Q: Which surface does this nanobody cover on its target, the ArnR1-like winged helix-turn-helix domain-containing protein from Methanocorpusculum?

The target sequence: MDNHALRIEILTFYLANSKSRGHANFCQCAHLADKLGVSGIDLDNEVDYLKRKGYLSGSYVYGMKPAEGEYRITDQGREFLERRDGPKDETTTFRRII

The starting nanobody: EVKLVESGGGLVQPGGSLRLSCAASGFSFKIASMGWYRQTPGKQRDLVADISSDGSIKYGDSVKGRFTISRDNTKNTVYLQMNSLKPEDTAVYYCARVSKFPPFTLIYWGQGTQVTVSS

Here is the predicted structure of the unmutated complex.
Amino acid sequence: MDNHALRIEILTFYLANSKSRGHANFCQCAHLADKLGVSGIDLDNEVDYLKRKGYLSGSYVYGMKPAEGEYRITDQGREFLERRDGPKDETTTFRRII
Amino acid sequence: EVKLVESGGGLVQPGGSLRLSCAASGFSFKIASMGWYRQTPGKQRDLVADISSDGSIKYGDSVKGRFTISRDNTKNTVYLQMNSLKPEDTAVYYCARVSKFPPFTLIYWGQGTQVTVSS
């Protein structure tokens, strides 16, 4: 899975979490490595990228891996996903399950 | 890179059969949900068939009983057997990899293959 696709998967996970977890919307994403069939290193790198870009808000404790930190999606992350739903991205479609 | 390559489309007479294939790469195929969608010009892509990693299958109402989806995890390939074809089945057929995060879904598309049902 390329870096771009992995970023979209991670952000979609956190967007869905924000809808299901009322006030407690910070969470880890380390389990996505197995769900998506990607390495823990690849997941860590992309989580760190999304944090640095301001698409995720949160932190991890000294000595932890990035994906073991607790994050939530930011407004910038939501806008990034919504823009990817447009006609210019014909290889990937984001849509709500009815 | 998630890559999906459809093949097996073509021209067929009403009542005929076709088998579509989709070669998948760039992801762990056996744990993925896969599907077939179709599109006519000016319309949205409609679900034809969906097969989950656990083998659960769903069909669109208009194709149920005529089409069969299957997967071969050793070949990273999804199939659509289309029987009793009708002119209204004429469309571009897209292979899809589906990632579900309720209430949201991500869909990765192939390039599509044309199916034309005509006398």

A: It covers a helical face, including target E9, T12, A16 and L36, and the neighbouring strand from T92 to R96. The binder's CDR3 pairs with that strand through backbone hydrogen bonds and lays side chains against the helices. Numbering is sequential along each chain. All structures and binding outcomes here are computed, not measured.

Q: Trial 1 is P103->D. Does it weaken or strengthen the association?

A: It weakens it greatly, by prediction. P103, in CDR3, rests against target R96 and shares a backbone hydrogen bond with target I97. The variant has no reliable pose, but aspartate may cost the loop both the packing and the rigidity of the proline ring.

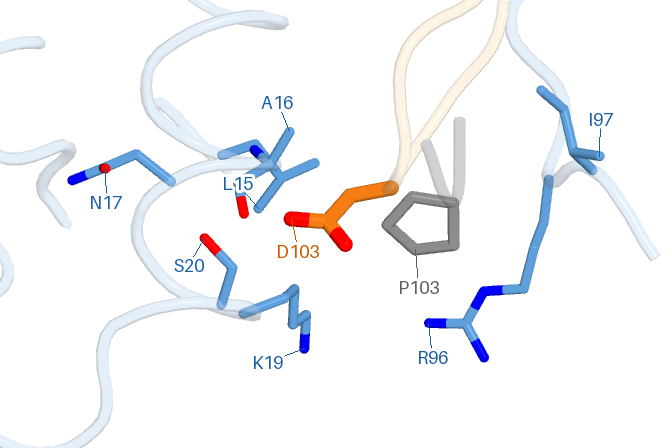
P103->D overlaid on the parent's pose near target R96 and I97, with the old side chain gray, the new one orange and target residues blue. Dashes in these pictures mark polar contacts in a single prediction; the text follows the consensus of the predictions, so the two can differ.

Q: True or false: with F104->Y, the binder no longer binds as well as its parent, the best design so far.

A: False; it is predicted to bind better and becomes the parent. Both rings lie against target L15, A16, K19, F94 and R96. The added hydroxyl may suit this patch's polar rim, though the unchanged contacts don't explain the gain.

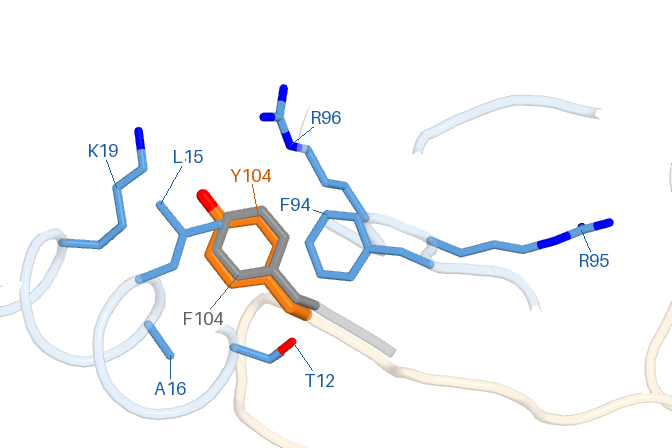
F104->Y among target L15, A16, K19, F94 and R96.

Q: I'm deciding whether to order I31->E with Y104->E. Does it bind better or worse than the parent?

A: Far worse, as modelled, with no dependable pose. In the parent, I31 of CDR1 touches target L36, and Y104 spans helix and strand. Glutamate probably replaces such nonpolar packing poorly, but either mutation could be responsible.

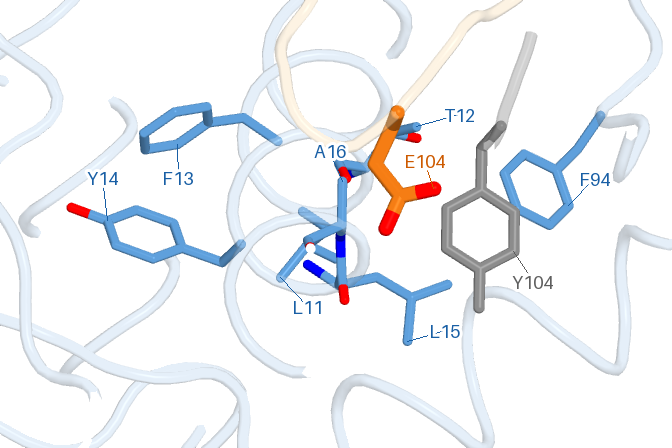
Y104->E overlaid on the parent's pose near target T12, L15, A16 and F94.

Q: Does I107->L weaken or strengthen the association?

A: It sharply weakens predicted binding. The backbone of binder I107 hydrogen-bonds to target T93, while the leucine variant cannot be placed with confidence. Isoleucine branches close to the backbone and favors an extended strand, so leucine may support this pairing less well.

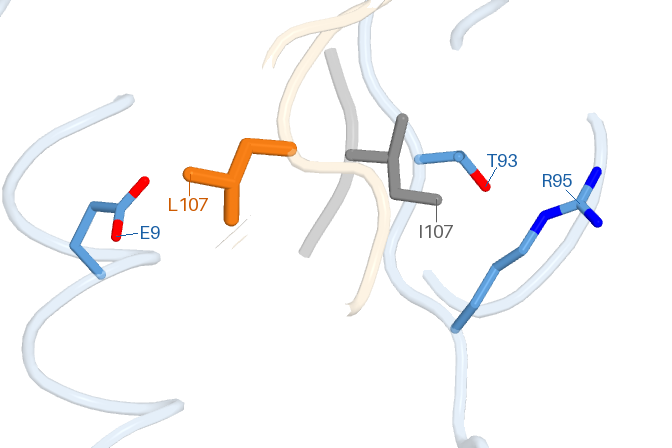
I107->L overlaid on the parent's pose beside target E9, T93 and R95.

Q: True or false: G26->Y with L106->R binds less well than the parent.

A: True, far less well in the prediction. Binder G26 makes a backbone hydrogen bond to target M1, and binder L106 nestles against target I8, E9 and F94. No convincing pose remains. Burying arginine's charge there could be costly, though losing glycine's flexibility might matter too.

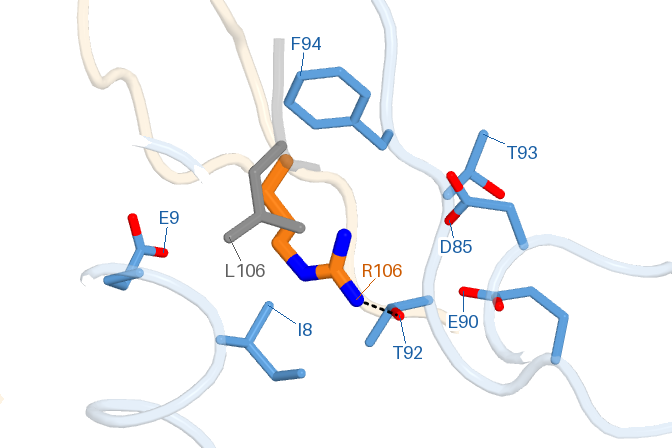
L106->R with target I8, E9, T92 and F94.

Q: Suppose I order L106->Y with Y108->R. Is binding better or worse?

A: Worse; computed binding drops steeply, and the pose is uncertain. The parent's Y108 touches target A5, E9 and T92 and hydrogen-bonds to that E9. Arginine gives up the ring, while tyrosine may crowd the space that binder L106 fills. The two effects cannot be separated.

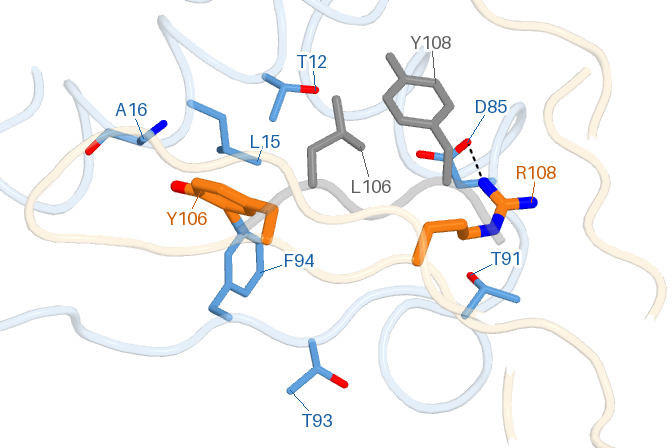
L106->Y and Y108->R with target T12, L15, T91, T93 and F94.

Q: Does I31->R with T105->E weaken or strengthen the association?

A: It strengthens it greatly in the model, and both mutations join Y104 in the parent. Where binder I31 touched target L36, arginine lies against target D34, forming a salt bridge and a hydrogen bond to its backbone. Binder E105 keeps threonine's backbone bond to target R95 and contact with target I97, adding packing and a salt bridge to that R95.

Elsewhere, binder K100 and P102 gain contact with target I97, and binder F101 with target L32, while binder W109 loses its packing against target T93. Matching two target charges plausibly drives the gain, though neither mutation can take the credit alone.

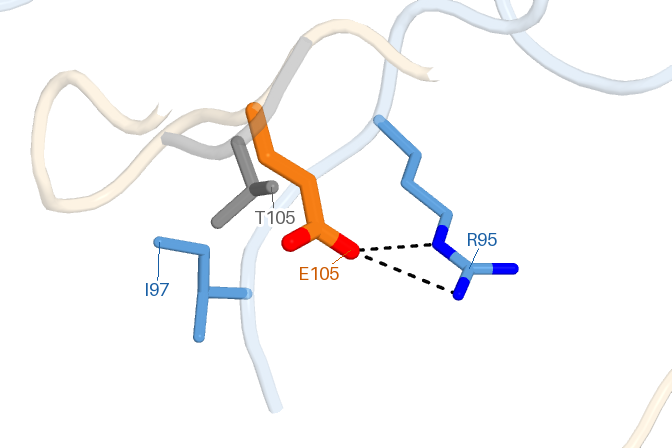
T105->E beside target R95 and I97.

Q: True or false: on this new parent, I107->L reduces binding.

A: True, and the predicted loss is again large. Binder I107 here leans on target R95 as well as bonding to target T93, and leucine leaves no trustworthy pose. The new salt bridges apparently cannot offset the change in shape.

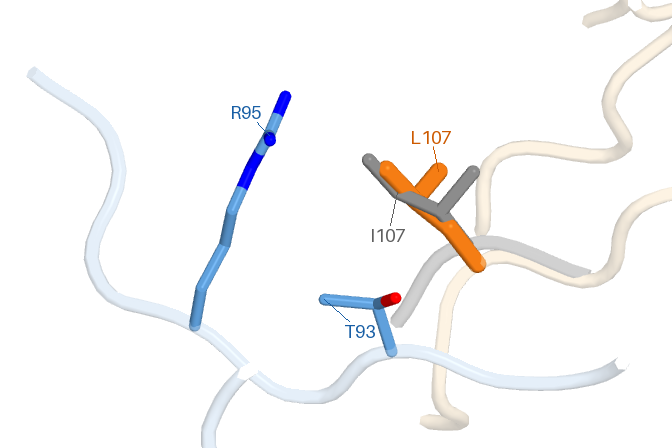
I107->L overlaid on the parent's pose beside target T93 and R95.

Q: Would R31->A with P102->V bind better or worse than the parent?

A: Much worse, by prediction, with no settled pose. Alanine cannot form the salt bridge to target D34, and valine replaces a proline that touches target I97 and may brace the loop. Either loss could account for it.

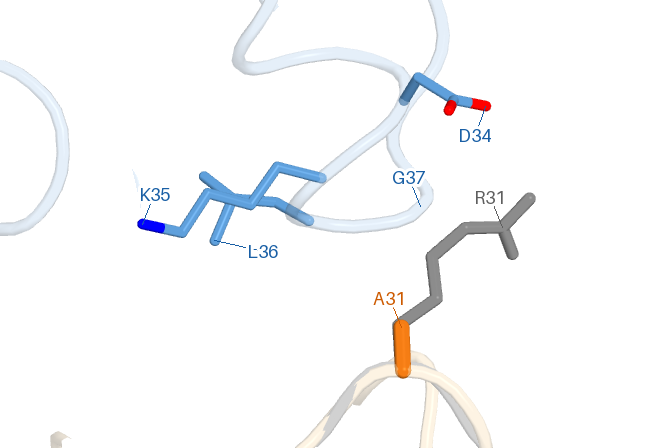
R31->A overlaid on the parent's pose near target D34, K35 and L36.

Q: Does E105->I weaken or strengthen the association?

A: It weakens modelled binding. Isoleucine keeps the backbone bond to target R95 and the packing against target R95 and I97, but loses the salt bridge. Binder K100 and P102 also lose their contacts, although binder W109 regains packing against target T93. With local packing preserved, this suggests that the negative charge itself helps.

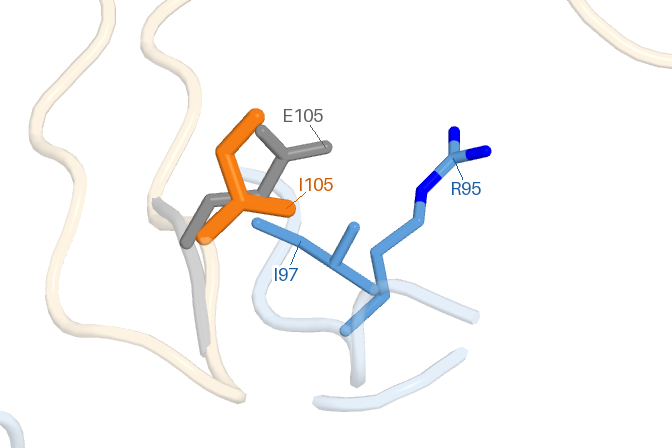
E105->I beside target R95 and I97.

Q: True or false: with S99->L and P102->G, the binder falls short of the parent.

A: True; it is expected to bind far less well. Binder S99 trades its hydrogen bond to target E9 for leucine's packing against target E9 and L36. Glycine only grazes target A16 and I97, and binder G26, K100 and F101 each lose a contact. The missing hydrogen bond or a floppier loop could be the cause.

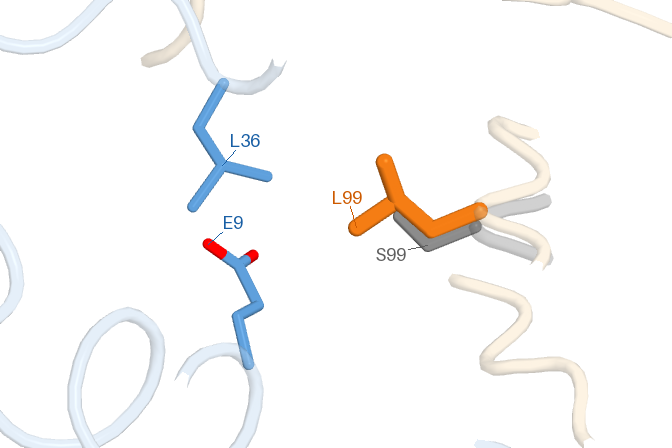
S99->L beside target E9 and L36.

Q: I'm considering K100->R with I107->L. Better or worse than the parent?

A: Far worse, as computed, and without a credible pose. The parent's K100 has a backbone hydrogen bond to target K35 and touches target I97. Since I107->L alone has a similar effect, this trial says little about the arginine.

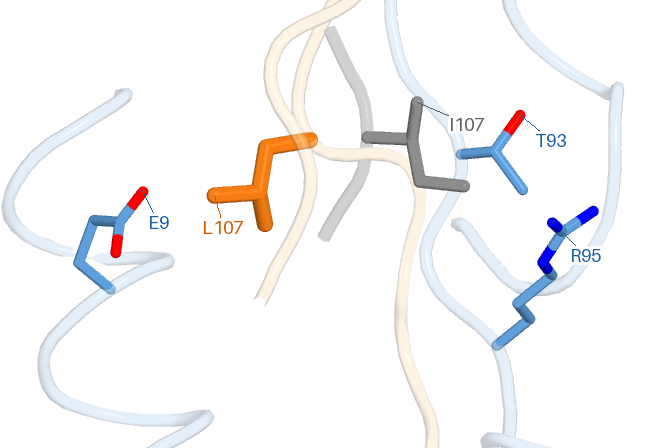
I107->L overlaid on the parent's pose near target E9, T93 and R95.

Q: Does S99->L with K100->R weaken or strengthen the association?

A: Neither; predicted binding is about the same, and the parent stays. Leucine again meets target E9 and L36, and arginine still touches target I97. The serine's hydrogen bond goes, as do backbone bonds to target K35 and M1, so the new packing may compensate. This points toward P102->G in trial 11, although that mutation is not isolated.

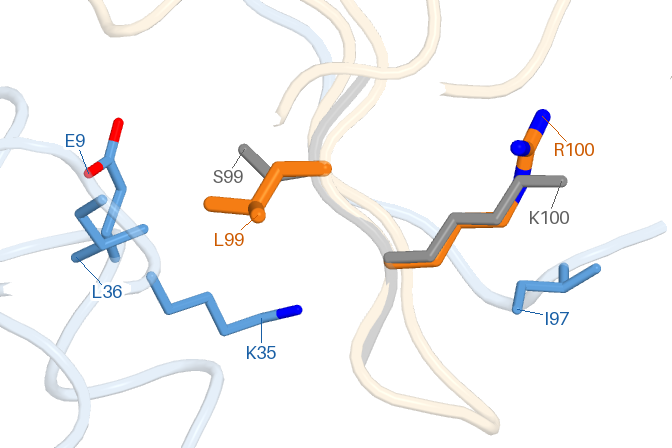
S99->L and K100->R with target E9, K35, L36 and I97.

Q: True or false: S99->L with P103->D binds less well than the parent.

A: True, by a wide predicted margin. Aspartate keeps the backbone bond to target I97 but loses proline's packing against target A16, K19 and R96. The pose shifts, leaving the leucine just brushing target K35 and L36. New contacts, including binder F101 with target H31 and binder Y104 with target F13, apparently cannot compensate.

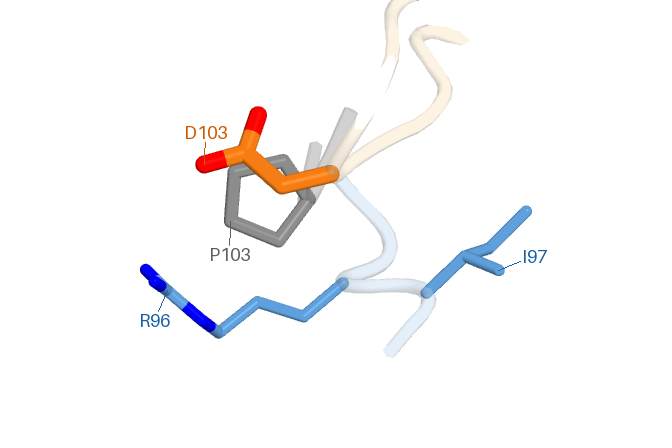
P103->D near target R96 and I97, with the parent overlaid on the new pose.

Q: If I order P103->D alone on this parent, is binding better or worse?

A: Worse; modelled binding falls a long way. The backbone bond to target I97 survives, but packing against target A16, K19 and R96 disappears, and binder K100 and F101 lose contacts too. The proline ring seems both to fill this surface and to position its neighbours.

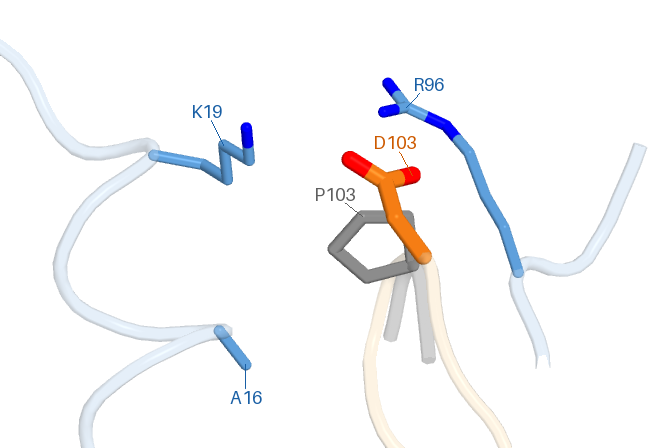
P103->D beside target A16, K19 and R96.

Q: Does F101->L weaken or strengthen the association?

A: It weakens it severely in the prediction. Binder F101 reaches across target T12, F13, L32 and K35, whereas the variant has no clear pose. Leucine is also hydrophobic, but probably lacks the reach and flat face needed to cover that patch.

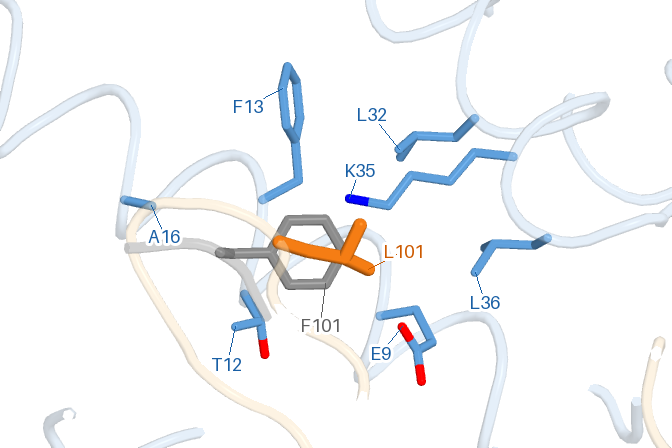
F101->L overlaid on the parent's pose among target T12, F13, L32 and K35.

Q: True or false: with G26->V and Y104->W, the binder no longer matches the parent.

A: True; it is predicted to bind less well. Valine loses glycine's backbone bond to target M1 and makes no lasting contact, although binder F27 now meets target A5, E9 and L36. Tryptophan keeps most of tyrosine's partners, exchanging target K19 for R95. Either the rearranged CDR1 or the larger ring could be responsible.

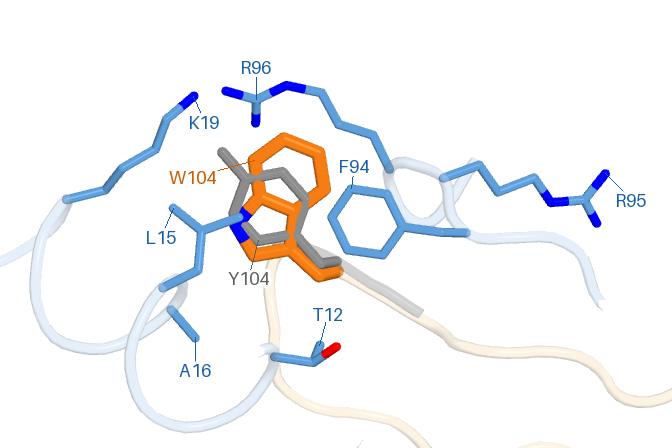
Y104->W among target L15, A16, K19, F94, R95 and R96.

Q: Which design is best overall?

A: The one from trial 7, carrying I31->R, F104->Y and T105->E. It is predicted to bind far better than the start, with moderate confidence in its interface.

Its sequence: EVKLVESGGGLVQPGGSLRLSCAASGFSFKRASMGWYRQTPGKQRDLVADISSDGSIKYGDSVKGRFTISRDNTKNTVYLQMNSLKPEDTAVYYCARVSKFPPYELIYWGQGTQVTVSS

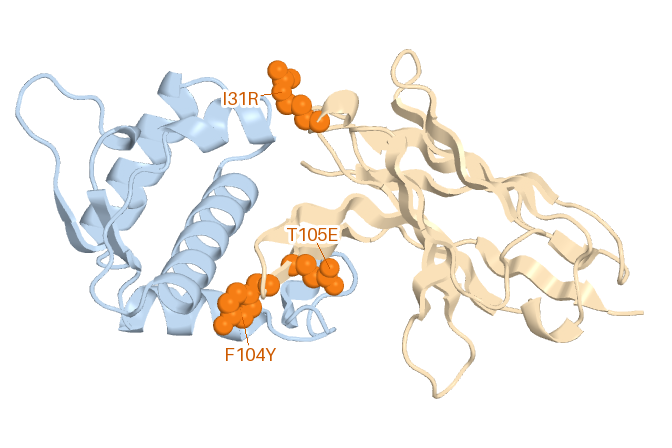
The final complex, with the target pale blue, the binder pale orange and the side chains from I31->R, F104->Y and T105->E as orange spheres.

Q: What does this target want from a binder?

A: The predictions favor a binder that pairs with the target backbone from T91 to I97, through binder P103, E105, I107 and framework W109. Single mutations support proline over aspartate at binder position 103, isoleucine over leucine at 107, phenylalanine over leucine at 101, and tyrosine over phenylalanine at 104.

They also favor matched charges: binder E105 opposite target R95 and, on evidence from paired mutations only, binder R31 opposite target D34. Target E9 has polar partners in binder R97, S99 and Y108, though S99->L is tolerated alongside K100->R.

Binder G26, P102, L106 and Y108 look worth keeping, but their replacements also come only in pairs. Above all, the predictions argue against putting charges in place of CDR3's nonpolar packing, removing its prolines, or assuming that one hydrophobic side chain can stand in for another.